The target is an RNase H type-1 domain-containing protein from Exocentrus adspersus, possibly a single domain of it.

Target sequence: MFPPVSLVCYTDGSRMRNEYSGGRNEYSGGRNEYSGAGIYLENSGVQQSYSLGSYATVFQAEVFAILMVAQREDVKNCTEERIFICSDSQAALRAISSPRTRSMLVQECGDALECLARQKEVGLVWVPGHMGNPGNERADQLARFG

Starting minibinder sequence: GEEKVGELKKGDKELKIYRAGDYPVIYLKNNLEVAKEISKRQKLALIIIDEGIYTLRKKNLSEEQIEETKKLFEQ

This is the structural model for those sequences.
Amino acid sequence: MFPPVSLVCYTDGSRMRNEYSGGRNEYSGGRNEYSGAGIYLENSGVQQSYSLGSYATVFQAEVFAILMVAQREDVKNCTEERIFICSDSQAALRAISSPRTRSMLVQECGDALECLARQKEVGLVWVPGHMGNPGNERADQLARFG
Amino acid sequence: GEEKVGELKKGDKELKIYRAGDYPVIYLKNNLEVAKEISKRQKLALIIIDEGIYTLRKKNLSEEQIEETKKLFEQ
């Protein structure tokens, strides 16, 4: 009996508005909005949400979710020989792929992926958002919960 | 700046290699088989951005890695 060939990980980021925001402060967005990231490891069923505060953008949340997968000890030490990290953010994937980076978060994410790739076959894969993919929808729900 | 140190085309398949910048990058168009083989041999994360567009990046690409990439593309 062979172990599974691939570990499939879904990631998503989201930015939400506070439900009871009837009054507004002078600078809208900060206190009334927040961002979260979510990850879902399909093989193990691991689910994790991350609260990113009031100022993180959706883009930053998307990259953060990918970074969190790449840095996990259970991912680094998994029995699978291949790891696929799925994101519906072409912006995040383009930023990570760029030969030039101006963001420390993007650089950390790229470095973590490079480190993981030394031990495992790693694919960072764009998937269409909101197209009925259960894993992507699960990660989106986790991002909103955070 | 960014410096393209290799560009090969074969039909609708393309290979571009950039050495300049923070992270050297191998760019492949419409050639997933070669992209996967490079990722495996050179231990690079394969990034699949869009239909038919594949990139691999690493802080440092050696001359041997660049030549291997060109050989695999030309096979």

All structures and effects on binding described here are computational predictions, not measurements.

The first candidate replaces binder residues E to R at position 2, Y to I at 23, I to Q at 48 and I to P at 49. Predicted binding is improved, and it becomes the reference. Q48 keeps the backbone hydrogen bonds that pair its strand with target L124 and W126. In the following loop, P49 packs against target L93 instead of R94, and binder D50 gains a hydrogen bond to target Q90. However, I23 loses tyrosine's hydrogen bond to target D111, and R2 sits near the like charge of target R100. No single replacement can be credited.

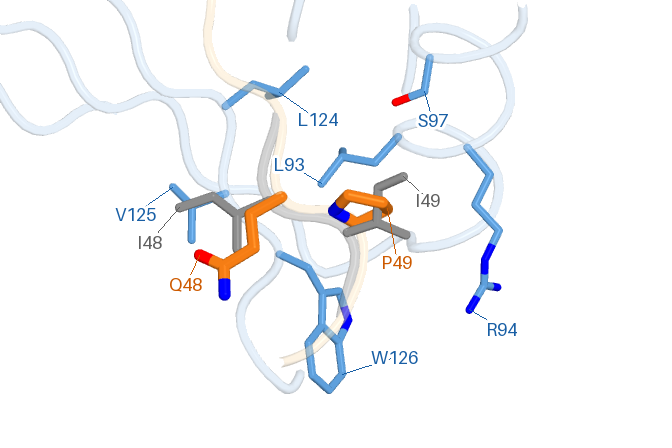
I to P at 49 and I to Q at 48 near target L93, R94 and L124 to W126, with old side chains gray, new ones orange and target residues blue. Dashes in these pictures mark polar contacts in a single prediction; the text goes by what most predictions agree on, which may be fewer bonds.

Replacing K to F at position 43 and A to P at 45 sends computed binding sharply down. F43 lies against target R118 as lysine did, while P45 trades target V122 for L113, E114 and A117. Proline may distort the loop entering the paired strand, though either replacement could be responsible.

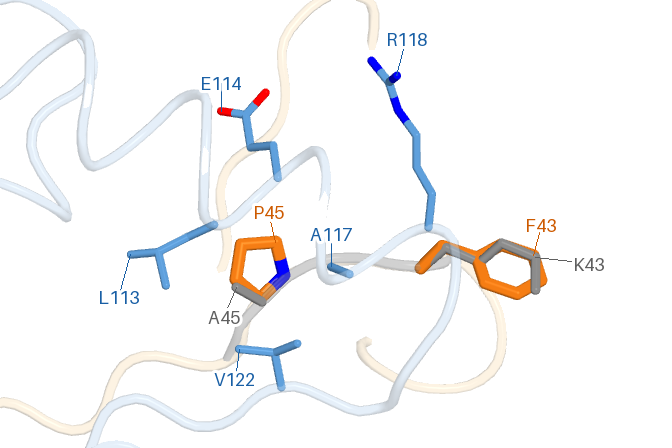
A to P at 45 and K to F at 43, with target L113, E114, A117, R118 and V122.

A candidate with I to L at position 47 and K to I at 58 scores far below the reference. Leucine, in the paired strand, keeps target I96 and L124 but exchanges L93 for S97, and binder P49 loses its hydrogen bond to target Q90. Position 58 only grazes target E114 either way. Isoleucine's shape may suit position 47 better, but that replacement is not isolated.

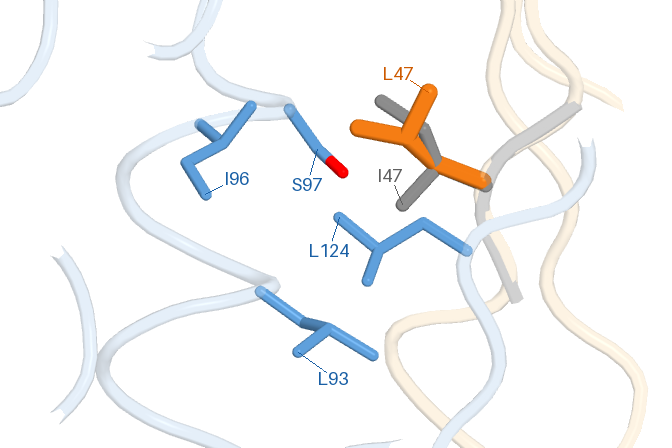
I to L at 47, with target L93, I96, S97 and L124.

With R to L at position 57, predicted binding is essentially unchanged, and the reference stays. This strand position moves from target S97 to G110 and L113, apparently trading one packing contact for others of similar value.

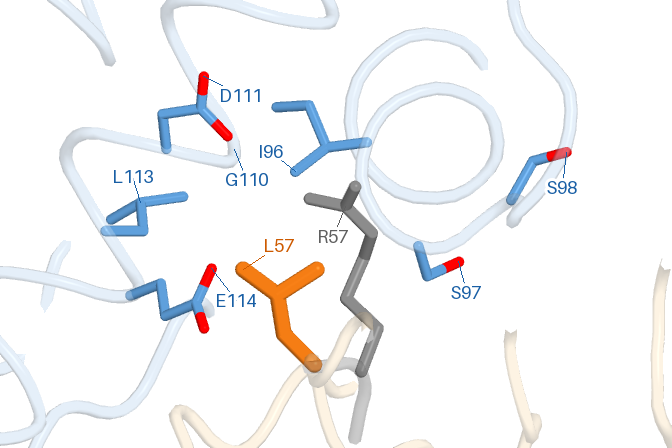
R to L at 57, with target residues including S97, G110 and L113.

The replacement K to Y at position 58 outperforms in silico and is carried forward. Lysine only brushes target E114, and tyrosine has no stable contact, so any benefit seems indirect. Elsewhere, binder D22 and I23 form hydrogen bonds to the target backbone around P99 and T101.

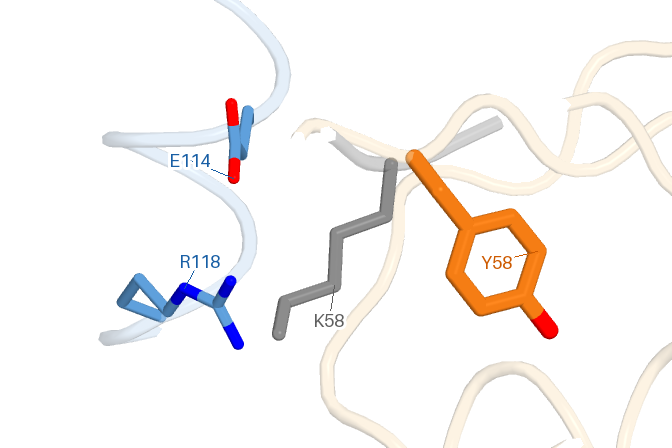
K to Y at 58, with target E114 and R118.

Combining K to I at position 43 with P to A at 49 gives what is expected to be a much weaker binder. In the reference, K43 skims target A117 and R118, while P49 meets Q90 and L93. The candidate cannot be placed reliably on the target, so no new contacts are available to explain the drop.

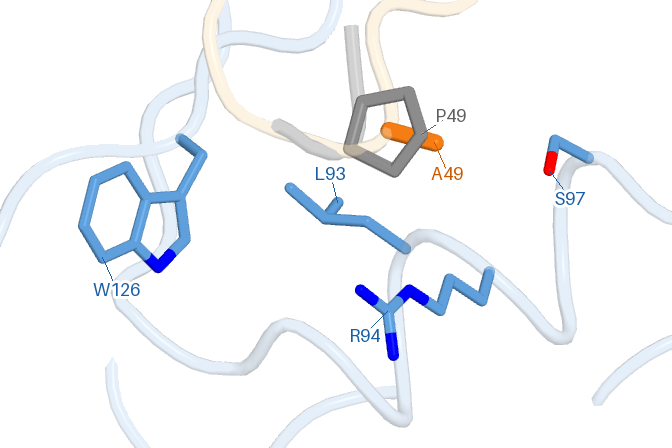
P to A at 49, with target L93, R94, S97 and W126.

Another candidate carries I to F at position 23, K to I at 40, Q to T at 48 and P to L at 49. It underperforms badly in silico. F23 loses the backbone bond to target P99, helical I40 rests against target E121, and T48 preserves the strand pairing. L49 spreads onto target R94, while binder D50 loses its hydrogen bond to target Q90 and its salt bridge to R94. Those polar losses may contribute, but the cause is not isolated.

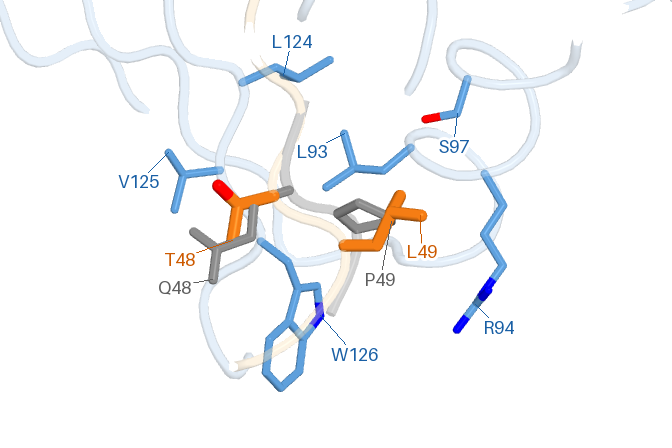
P to L at 49 and Q to T at 48, with target L93, R94 and L124 to W126.

Replacing I to V at position 23 leaves predicted binding about level, so isoleucine stays. Both residues pack against target P99 and bond to its backbone, suggesting that isoleucine's extra carbon adds little.

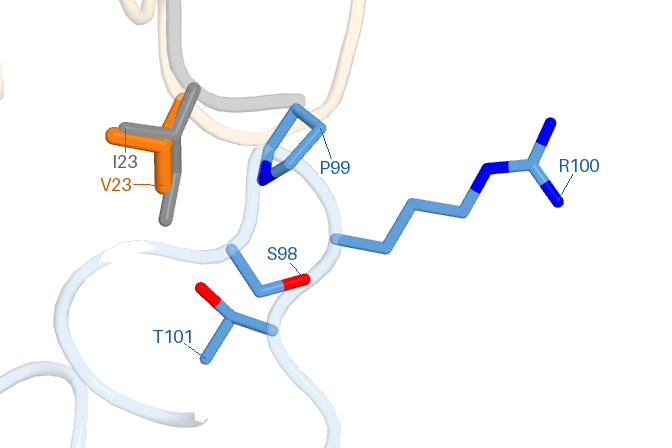
I to V at 23, beside target S98 to T101.

The pairing of V to S at position 25 and P to V at 49 scores about the same as the reference and is not kept. S25 lets go of target P99, and binder D22 and I23 lose their bonds to that loop. V49 retains target Q90 and L93 and adds R94, while binder K59 gains a salt bridge to target E114. Gains and losses may cancel.

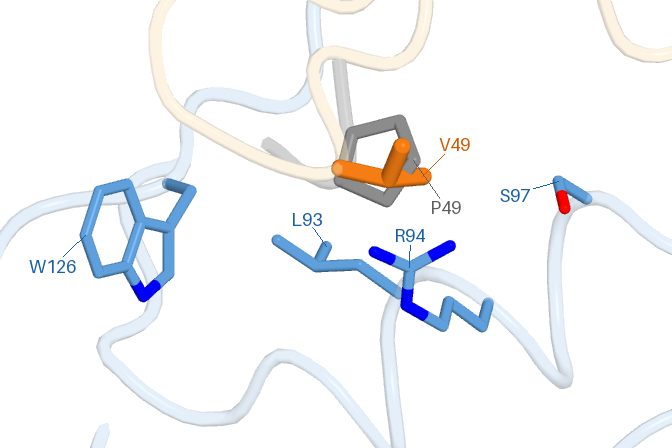
P to V at 49, with target L93, R94, S97 and W126.

With P to Y at position 24 and Y to K at 58, computed binding goes up, making this the new reference. Neither residue at 24 holds a target contact, and K58 only grazes target E114. Binder R2 and A20 now pack against target P99, with A20 also reaching R100, while the backbone bonds of binder D22 and I23 disappear. Since lysine at 58 earlier scored below tyrosine, position 24 is the likelier source, perhaps because removing a proline lets its strand settle differently.

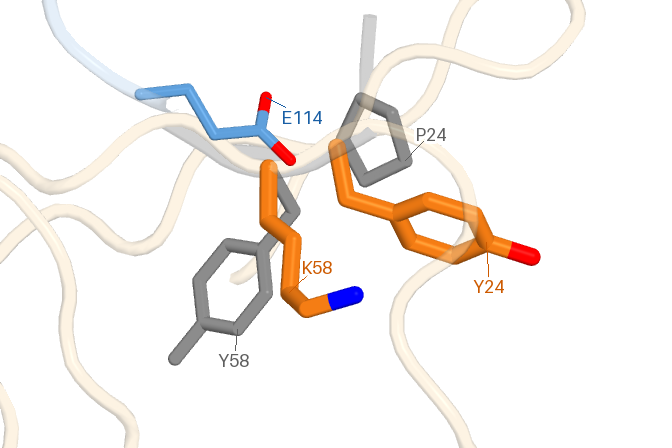
Y to K at 58 and P to Y at 24, with target E114.

The next candidate takes G to R at position 1, A to M at 20, A to L at 45 and K to A at 59. Predicted binding is reduced. R1 has no lasting contact, M20 keeps target P99 and R100, and L45 adds target L113 to V122. A59 gives up lysine's salt bridge to target D111 and its backbone bond to E114, a plausible but unproven cause.

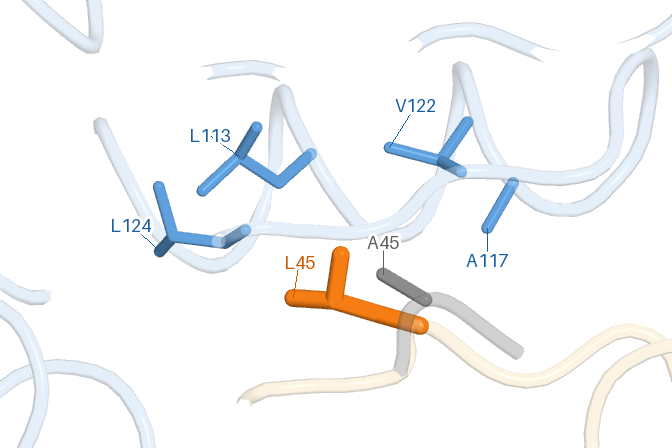
A to L at 45, with target L113, A117, V122 and L124.

Replacing Q to K at position 48 makes no clear computed difference and is set aside. Lysine keeps the backbone bonds to target L124 and W126 and the packing against V125, so a positive charge appears tolerated.

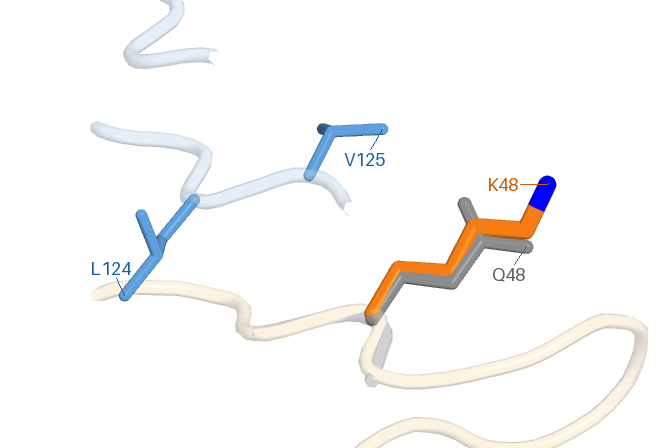
Q to K at 48, with target L124 and V125.

A candidate with Y to I at position 18, K to M at 43, A to M at 45 and Q to F at 48 scores far below the reference. These positions previously lay by target P99, R118, V122 and V125, respectively. No trustworthy binding arrangement emerges, leaving the cause unresolved.

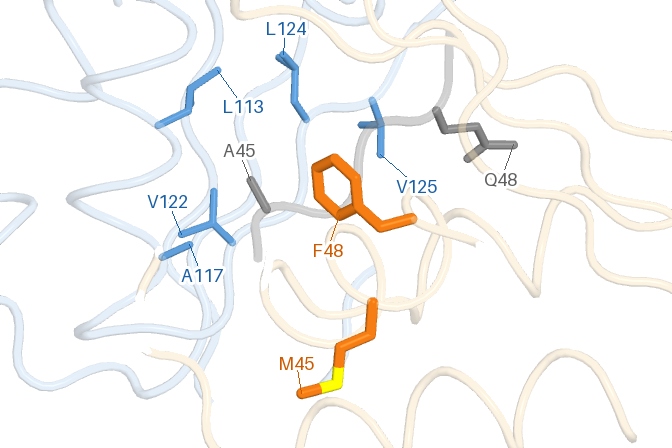
Q to F at 48 and A to M at 45, overlaid on the earlier design's pose, with target L113, A117, V122, L124 and V125.

With Q to M at position 48, predicted binding holds steady and glutamine remains. Methionine reproduces the strand pairing and the contact with target V125, suggesting that side-chain polarity matters little here.

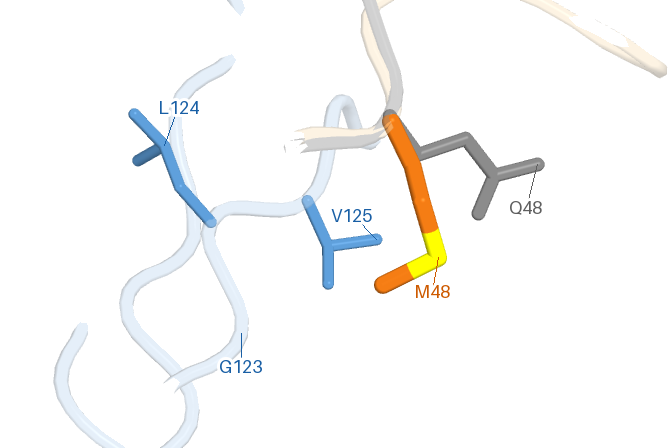
Q to M at 48, with target G123, L124 and V125.

Replacing V to A at position 25 and R to P at 57 yields an expected weaker binder. A25 keeps target P99 but loses S97. In this reference, R57 bonds to target G110 and forms salt bridges with D111 and E114, whereas P57 only packs against S97. Lost charge pairing or proline's disruption of the strand could contribute, as could the smaller residue at 25.

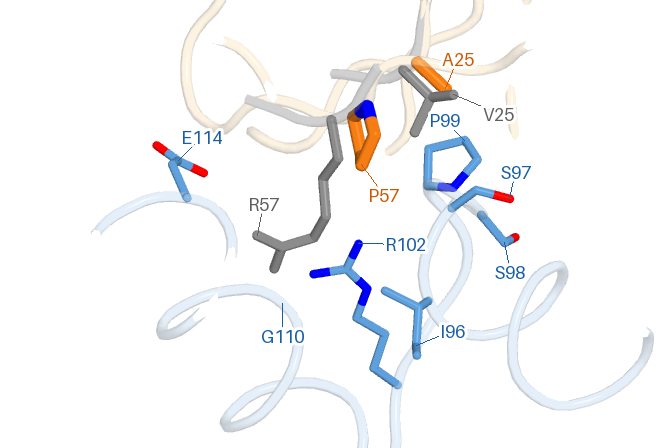
R to P at 57 and V to A at 25, with target residues including S97, P99, G110 and E114.

With Q to N at position 48 and K to Y at 59, computed binding falls steeply. N48 retains glutamine's contacts, while Y59 keeps the backbone bond to target E114 but loses the salt bridge to D111. This points toward position 59, although asparagine's poor fit to strands could also matter.

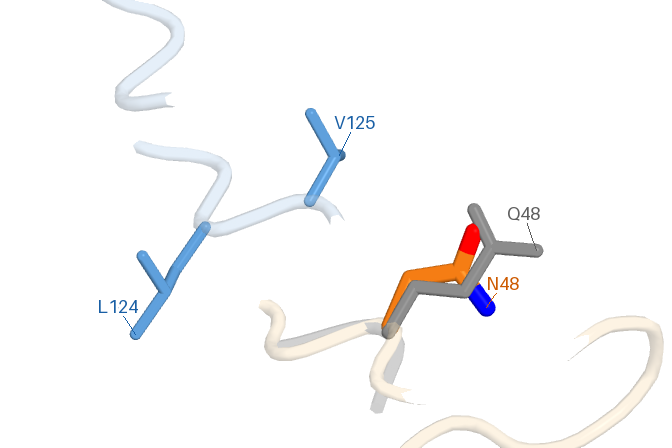
Q to N at 48, with target L124 and V125.

The best design overall is the reference that introduced Y24. It has a confidently modelled interface and is expected to be a much stronger binder than the start. It carries E to R at position 2, Y to I at 23, P to Y at 24, I to Q at 48 and I to P at 49.

Final sequence: GREKVGELKKGDKELKIYRAGDIYVIYLKNNLEVAKEISKRQKLALIQPDEGIYTLRKKNLSEEQIEETKKLFEQ

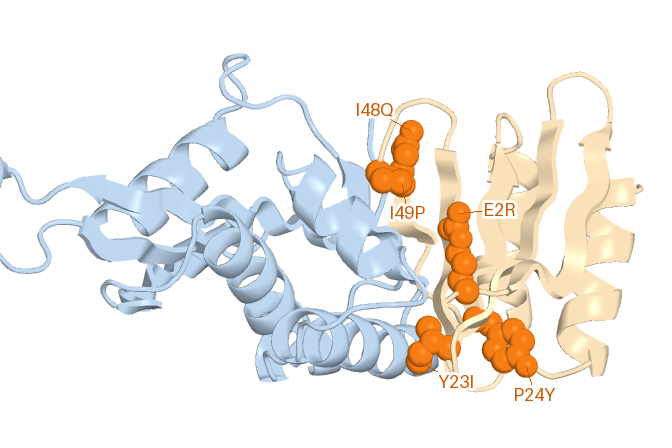
The final complex, with the target pale blue, the binder pale orange and side chains that differ from the start as orange spheres.

The predictions favor a binder that pairs its backbone at L46 and Q48 with target V122, L124 and W126. Glutamine, lysine and methionine serve about equally at 48. Beside that pairing, they favor isoleucine at 47 against target L93 and L124, proline or possibly valine at 49, and aspartate at 50 for target Q90 and R94. Compact nonpolar residues at binder positions 20, 23 and 25 cover target P99, with tyrosine rather than proline at 24, and binder T55 hydrogen-bonds to target S97.

Positive residues at binder positions 57 and 59 complement target D111 and E114, although leucine at 57 is tolerated in an earlier reference. The modelled results argue against hydrophobic replacements for K43, removing the charge at 59, proline at 45 or 57, and bulkier residues at 45. Each of these warnings comes from combined replacements, so none is established on its own.